# Side-chain changes in a nanobody directed at MoeB

The target is the molybdopterin biosynthesis protein MoeB from Alcaligenaceae, or possibly one domain of it: MDFLIYNNTYLFVIAALLSGGILAFQYSRASKGISPAKVVQMTNNKTAVIIDVRPSEQYQAGTIANAMNIPFEQLKSRAATLPKDKALIVVDQDGRRAASAAGQLKKEGIEEVHYLNGGIVAWLKESLPLKNPSRSKRSK

The starting nanobody is: QLQLVESGGGLVQAGGSMRLSCAASGSIFGDWMGWHRQAPGKQRELVAAINEGLIFYDDSVKGRFTISRDNTKNTVYLQMNSLKVEDTAVYYCARSDEDNDYGMYWGQGTQVTVSS

Co-folded model of the target and the binder:
């Protein structure tokens, strides 16, 4: 009985450690937002494309420079039109839907997807500009 | 080059009102314009931003501050009501740099001091 009692106690301790380890691994794997500064770095290096998932009216009123608009409800049907050779950065208004949108794009087979933590609101709070996508530069 | 000149700052008693103005040297049509503030020892933070179709307010100023623009005068305004001591800061006007995807033009700033 000593080995069986000892082994059962040992197995419960291992199971508790494995359960805690699985939980920590799941948190480390969970899609995490990236900062506005990281977004600037990735787009300046031309390694990422920004996907604005807000309704087209909000996108047209102002978005991050060079962003594409794919409203959240169209992500599944339009994922095939997205570039496959770059990381995608998902942007929403305030960050509430961005992780779900990134997850949807991963389900559609896109390998590297990130999202802007805090969305457009955080972008503006970091003193970064929005652009009107239909007018890339004003005439002088 | 485009320039931004803030005016209207000063000393005001808590509960009072003040209007800031930001005059641009060129057309502001279609641009994102904003007001930011920096209190001593703190990072600069967004107060309000405006373009042709959208307005954003920081939660700390919603219902008290109103941003507006006059394209014919190339001027952006910040009407500040129900001022609190916590609103004390240097207020900066900001404009997106049309030649830089992530660049901003900044004014020199105007001091707003709210006394209790």
């Amino acid at each position: 009985m000593d080995f069986l009692i000892y082994n059962n106690t040992y197995l419960f301790v291992i199971a508790a450690l494995l359960s805690g380890g699985i939980l920590a691994f799941q948190y480390s794997r969970a899609s995490k937002g990236i900062s506005p500064a990281k977004v600037v770095q990735m787009t300046n290096n031309k390694t990422a494309v920004i996907i604005d998932v807000r309704p087209s009216e909000q996108y047209q009123a102002g978005t991050i420079a060079n962003a594409m608009n794919i409203p959240f409800e169209q992500l599944k049907s339009r994922a095939a039109t997205l570039p496959k050779d770059k990381a995608l950065i998902v942007v929403d208004q305030d960050g509430r839907r961005a992780a779900s949108a990134a997850g949807q794009l991963k389900k559609e087979g896109i390998e590297e997807v990130h999202y802007l933590n805090g969305g457009i609101v955080a972008w503006l709070k970091e003193s970064l500009p929005l652009k009107n996508p239909s007018r890339s530069k004003r005439s002088k | 080059q485009l320039q931004l000149v803030e005016s209207g700052g000063g000393l005001v008693q808590a509960g009072g009102s003040m209007r800031l103005s930001c005059a641009a040297s060129g057309s502001i049509f279609g641009d994102w314009m904003g007001w930011h503030r920096q209190a001593p020892g703190k990072q600069r933070e967004l107060v309000a931003a405006i373009n042709e179709g959208l307005i954003f307010y920081d939660d700390s100023v919603k219902g008290r501050f109103t941003i507006s623009r006059d394209n014919t005068k190339n001027t952006v305004y910040l009407q500040m009501n129900s001022l609190k001591v916590e609103d004390t800061a240097v207020y900066y006007c900001a404009r997106s740099d049309e030649d830089n995807d992530y660049g901003m033009y900044w004014g020199q700033g105007t001091q707003v001091t709210v006394s209790s």

Numbering is sequential along each chain and follows no antibody scheme. The site includes target helix residues V40, T43, N44, A61, W123 and L124, with loops around A65 and from S127 to N132. A basic tail containing R135 and R138 follows.

All structures and binding effects are computed, not measured. Each mutant is built from and compared with the reference, the best design so far.

## D58K

Binder D58, in CDR2, grazes target K125 and becomes lysine. The change is predicted to impair binding and is dropped. K58 makes no steady contact, and although new polar contacts appear in CDR3, like charges near K125 may be unfavorable.

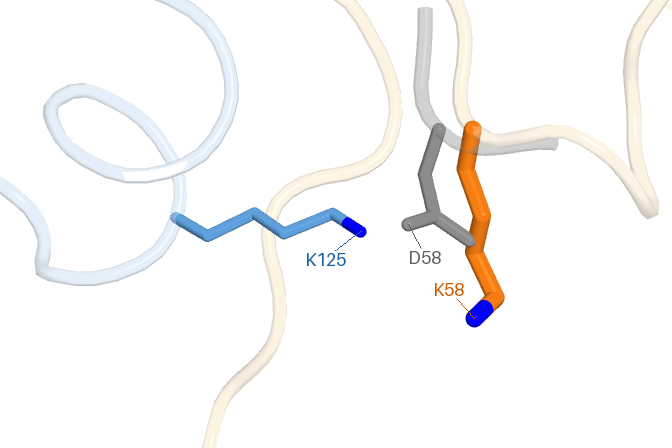
D58K near target K125, with the old side chain gray, the new one orange and target residues blue. Each close-up shows one of several predicted models, with close polar atoms joined by dashes; a bond that most other predictions lack is treated as absent in the text.

## G30R

Arginine replaces CDR1 residue G30, whose backbone hydrogen-bonds to target N132. Computed binding is essentially unchanged, so the reference stands. R30 rests against target R135, which also pairs with binder E98, apparently without net benefit.

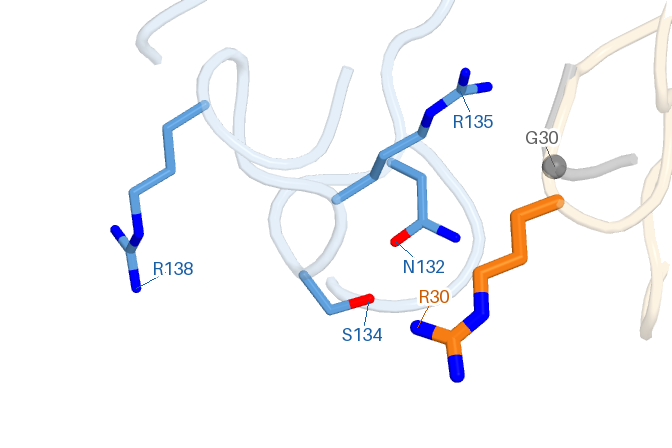
G30R beside target N132, R135 and R138.

## S96D and G103S

In CDR3, S96 lightly touches target P129, L130 and K131, and G103 brushes P129. Changing them to aspartate and serine is predicted to destabilize the complex greatly. No reliable pose emerges to explain the loss, and both are discarded.

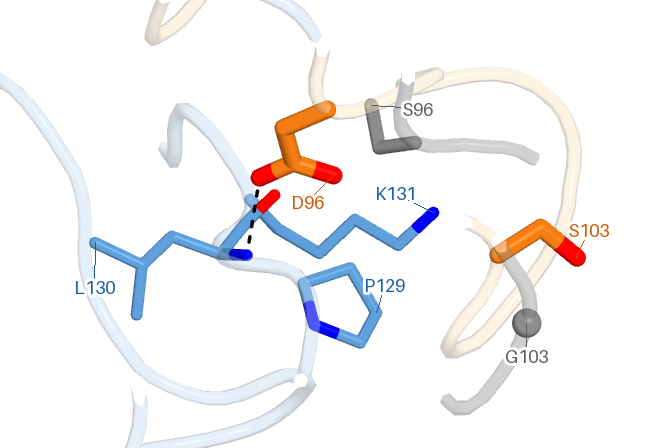
S96D and G103S with target P129, L130 and K131.

## S27D and N100W

Binder S27, just reaching target R138, becomes aspartate, while N100, whose backbone bonds to target K131, becomes tryptophan. The mutant scores far below the reference. Its placement is uncertain, and neither change can be blamed separately.

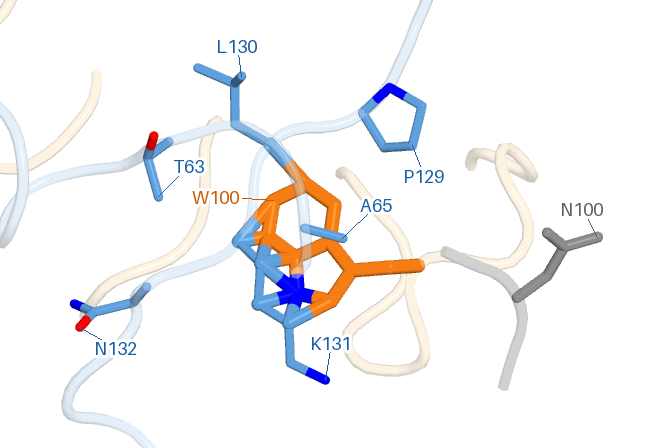
N100W near target A65, P129 and K131.

## F56Y

CDR2 residue F56 lies against target L124 and gains a hydroxyl as tyrosine. The mutant scores about level with the reference and is not retained. Y56 keeps that contact, suggesting that the hydroxyl adds little.

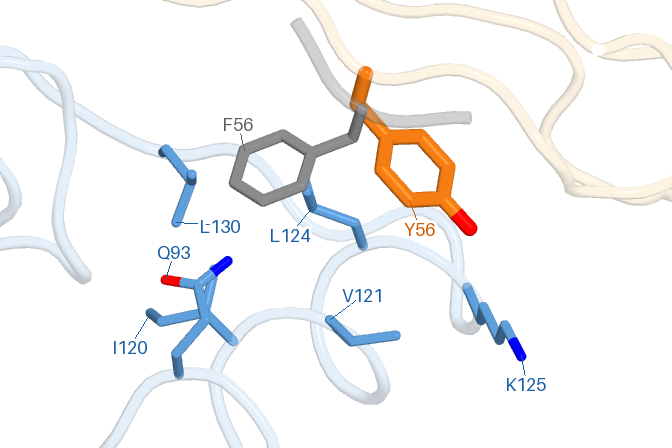
F56Y with target V121, L124 and K125.

## D101Q

Glutamine replaces CDR3 residue D101, which rests on target A65 and hydrogen-bonds to N66. Computed binding hardly moves, and aspartate stays. Q101 bonds to target N44 and N66, while some binder contacts with target R138 lapse. Negative charge seems dispensable here.

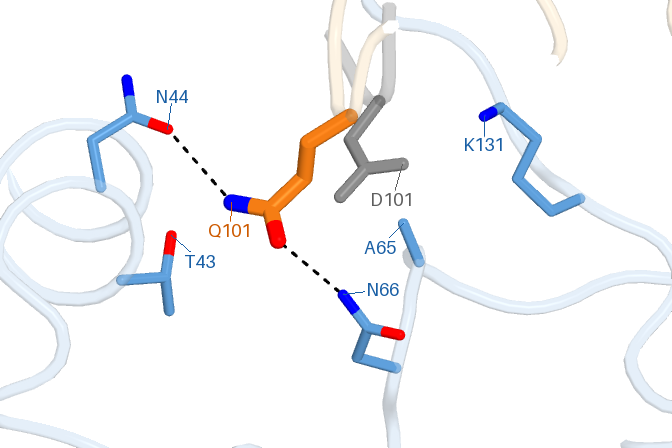
D101Q beside target N44, A65 and N66.

## Y102T

CDR3 residue Y102, nestled against target V40, N44 and W123 and hydrogen-bonded to T43, becomes threonine. Computed binding goes down. The mutant has no dependable pose; threonine retains a hydroxyl but probably lacks the ring's reach and surface.

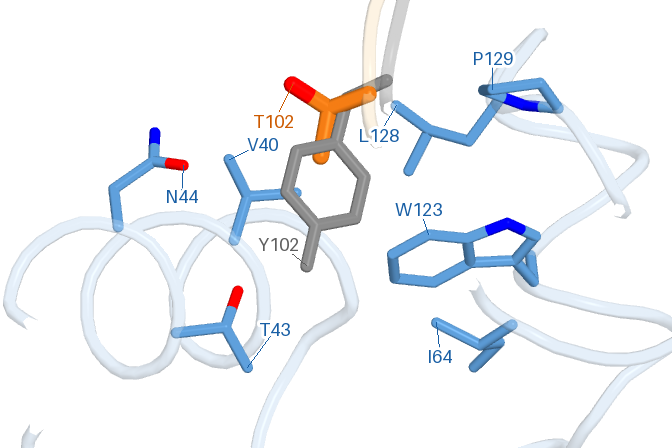
Y102T among target V40, T43, N44 and W123.

## W32L

Leucine replaces CDR1 residue W32, which contacts target G62 and L130 and hydrogen-bonds to the A61 backbone. The change is predicted to improve binding greatly, and this mutant becomes the reference. L32 sits against target P129 instead. A smaller nonpolar side chain may let the surfaces fit better, outweighing the lost bond.

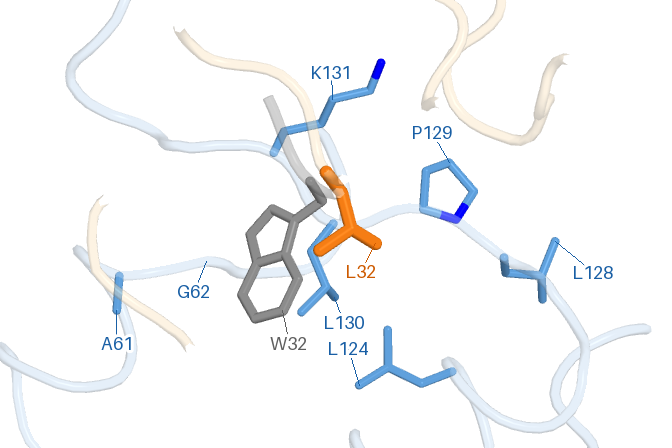
W32L with target A61, G62, P129 and L130.

## S27A and Y102K

Binder S27, skimming target R138, becomes alanine, and Y102, against target V40, T43, N44 and W123, becomes lysine. Computed binding falls sharply, leaving no trustworthy pose. Given Y102T, loss of the ring is a plausible cause, though it is not isolated here.

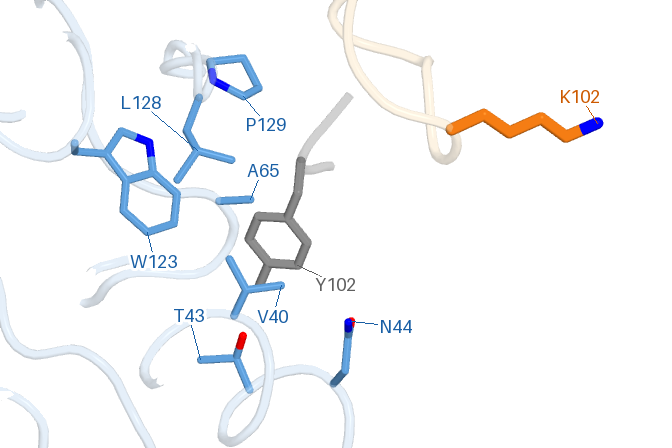
Y102K laid onto the reference pose near target V40, T43 and W123.

## D31F and E98Y

Binder D31 and E98 both form salt bridges with target R138, and E98 also contacts its backbone and neighboring K137. With phenylalanine and tyrosine in their places, the mutant scores below the reference. F31 only grazes target S139, while Y98 lies against S136 and R138 and makes a backbone bond to K131. These contacts and gains elsewhere may not repay the lost charge pairs.

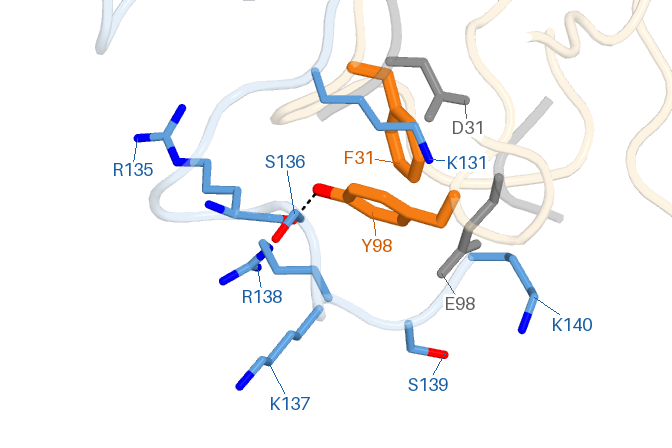
D31F and E98Y with target K131, S136, R138 and S139.

## D31S and R95E

Serine replaces binder D31, a partner of target R138, and glutamate replaces binder R95, whose positive charge lies near that same arginine. Together they are predicted to impair binding. S31 hydrogen-bonds to target R135, but E95 finds no lasting partner. Any relief of repulsion seems insufficient to offset the losses.

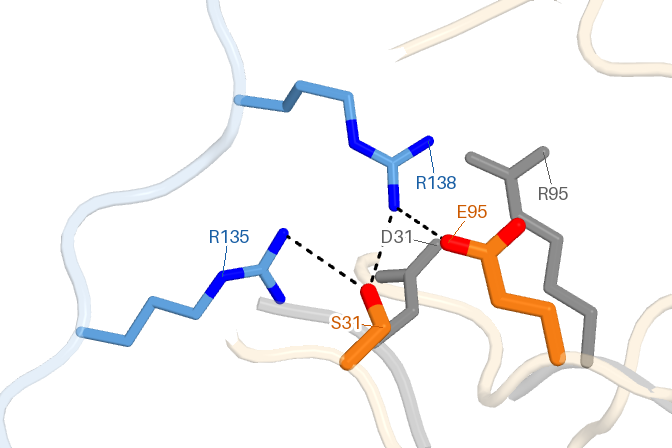
D31S and R95E near target R135 and R138.

## R95W and G103W

Binder R95, near target R138, and G103, brushing target P129, both become tryptophan. The pair is predicted to destabilize the complex severely. No pose is convincing, although two bulky rings could plausibly distort CDR3.

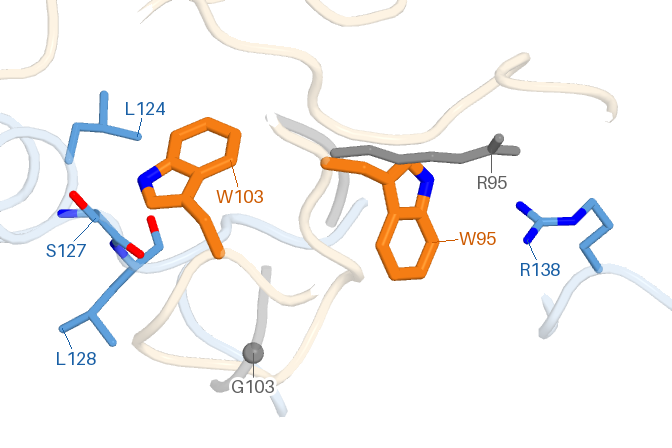
R95W and G103W laid onto the reference pose with target L124, S127, L128 and R138.

## D58H

Histidine replaces binder D58 at its marginal contact with target K125. Computed binding goes down. Like lysine earlier, H58 holds no steady contact, so both losses may reflect a missing attraction between aspartate and K125.

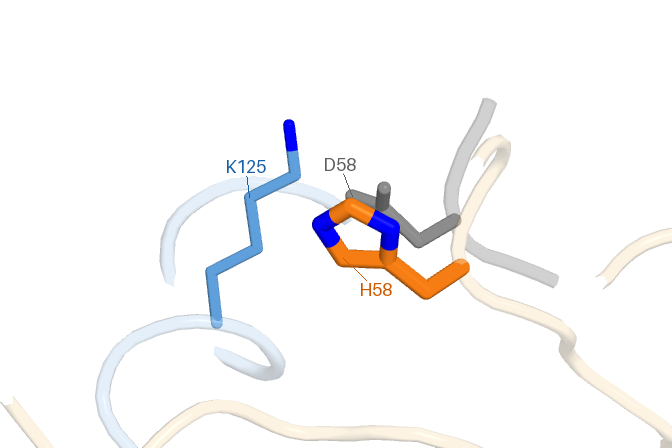
D58H beside target K125.

## S27W

CDR1 residue S27, at the fringe of target R138, becomes tryptophan. This mutant scores below the reference. W27 finds no consistent partner, and the contacts do not explain the decline.

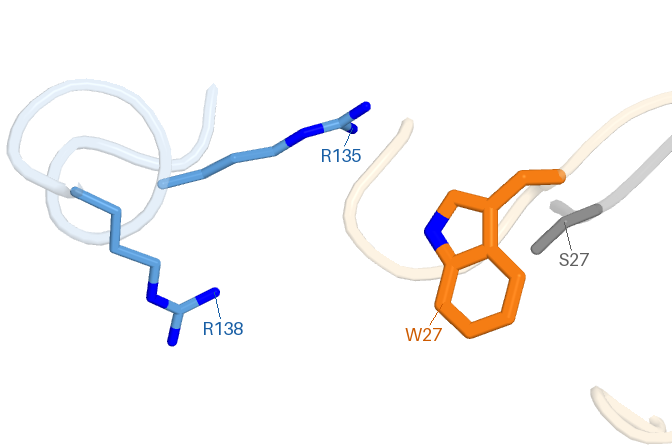
S27W near target R135 and R138.

## E52G

Glycine replaces CDR2 residue E52, which hydrogen-bonds to target N132. The change is predicted to destabilize the complex. G52 merely skims target A61, while binder L32 gains contact with target L124. The lost bond or a looser loop could be responsible.

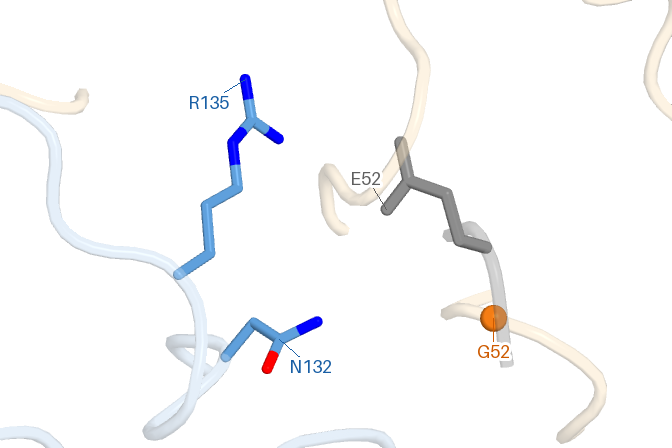
E52G with target N132 and R135.

## G53V and F56M

In CDR2, G53 grazes target A61 and becomes valine, while F56 covers target V121 and L124 and becomes methionine. Computed binding drops. V53 rests on A61, M56 keeps both partners, and hydrogen bonds appear in CDR3, so the contacts offer no clear explanation.

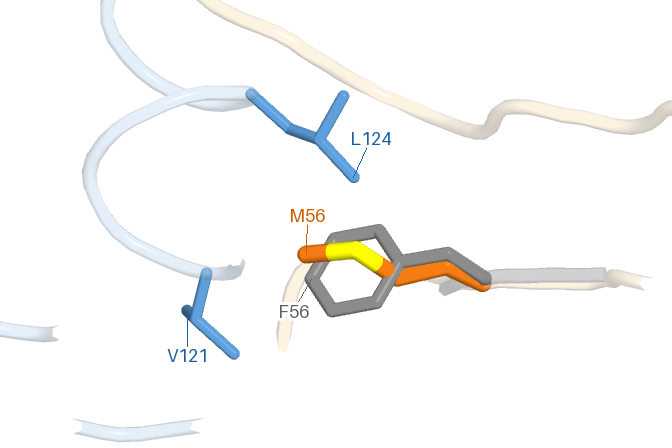
F56M against target V121 and L124.

## E98Q and Y102S

Binder E98, engaged with target K137 and R138, becomes glutamine, and Y102, seated among target V40, T43, N44 and W123, becomes serine. The mutant scores far below the reference and cannot be placed reliably. This again fits a need for the ring, although the lost charge may contribute.

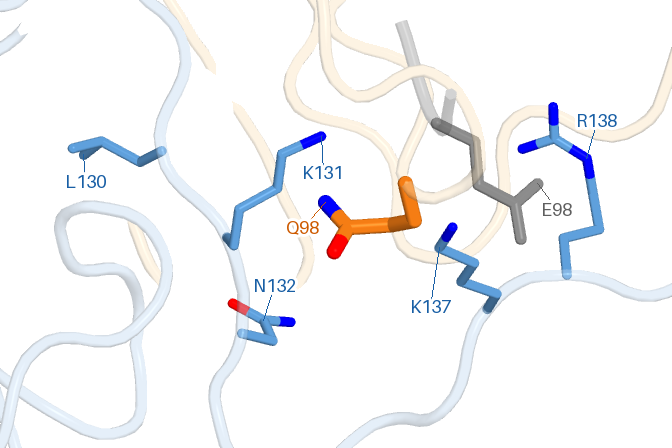
E98Q laid onto the reference pose near target K131, K137 and R138.

## F29I and G53H

Isoleucine replaces binder F29, which lies against target R135, and histidine replaces G53, lightly touching target A61. The pair is predicted to improve binding and is carried forward. I29 has no steady contact, whereas H53 rests on A61. That packing may help, but valine also supplied it in a lower-scoring mutant, and neither change is tested alone.

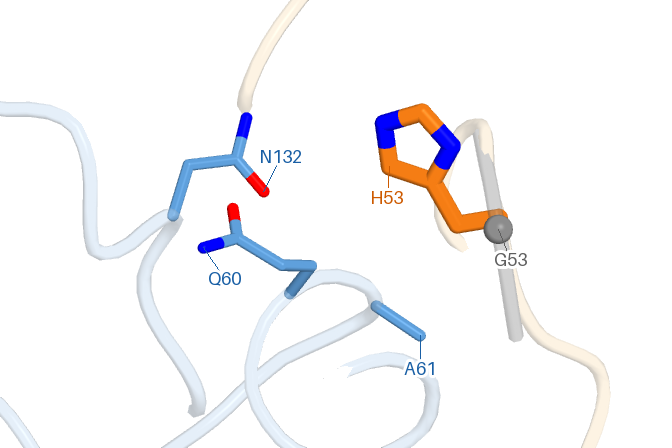
G53H beside target Q60, A61 and N132.

## The design carrying F29I, W32L and G53H

The best design overall scores far above the start and has a confidently predicted interface: QLQLVESGGGLVQAGGSMRLSCAASGSIIGDLMGWHRQAPGKQRELVAAINEHLIFYDDSVKGRFTISRDNTKNTVYLQMNSLKVEDTAVYYCARSDEDNDYGMYWGQGTQVTVSS

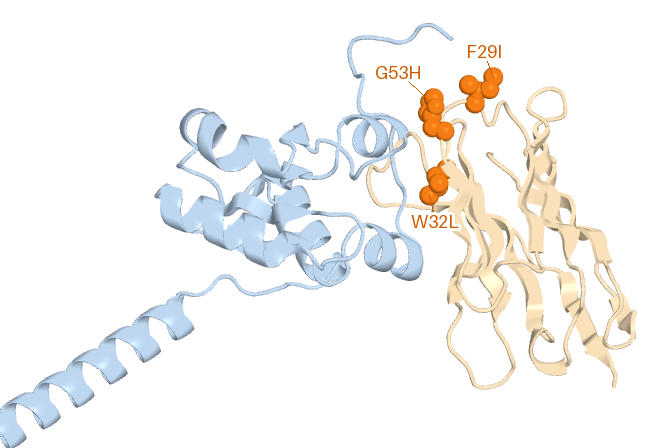
The final complex, with the target pale blue, the binder pale orange and the side chains changed by F29I, W32L and G53H as orange spheres.

The predictions favor a binder that covers the target from V121 to P129 with largely nonpolar side chains. Binder L32 and M104 meet target P129, F56 and L46 meet L124, and framework H36 and W106 meet S127. The clearest preference is for leucine over tryptophan at binder position 32, while position 56 accepts phenylalanine or tyrosine. Binder N51, H53 and L54 gather around target A61, although histidine is supported only in combination with I29.

In CDR3, the predictions favor tyrosine at 102, against target V40, T43, N44 and W123, and a hydrogen-bonding aspartate or glutamine at 101 facing target N66. Binder D97 adds a backbone bond to target K131.

They also favor keeping the binder's acidic E52 and D58 and, less certainly, D31 and E98, even though none is a steady contact in the final interface. They argue against removing the ring at 102, placing tryptophan at 27 and, on the evidence of paired changes only, enlarging G103.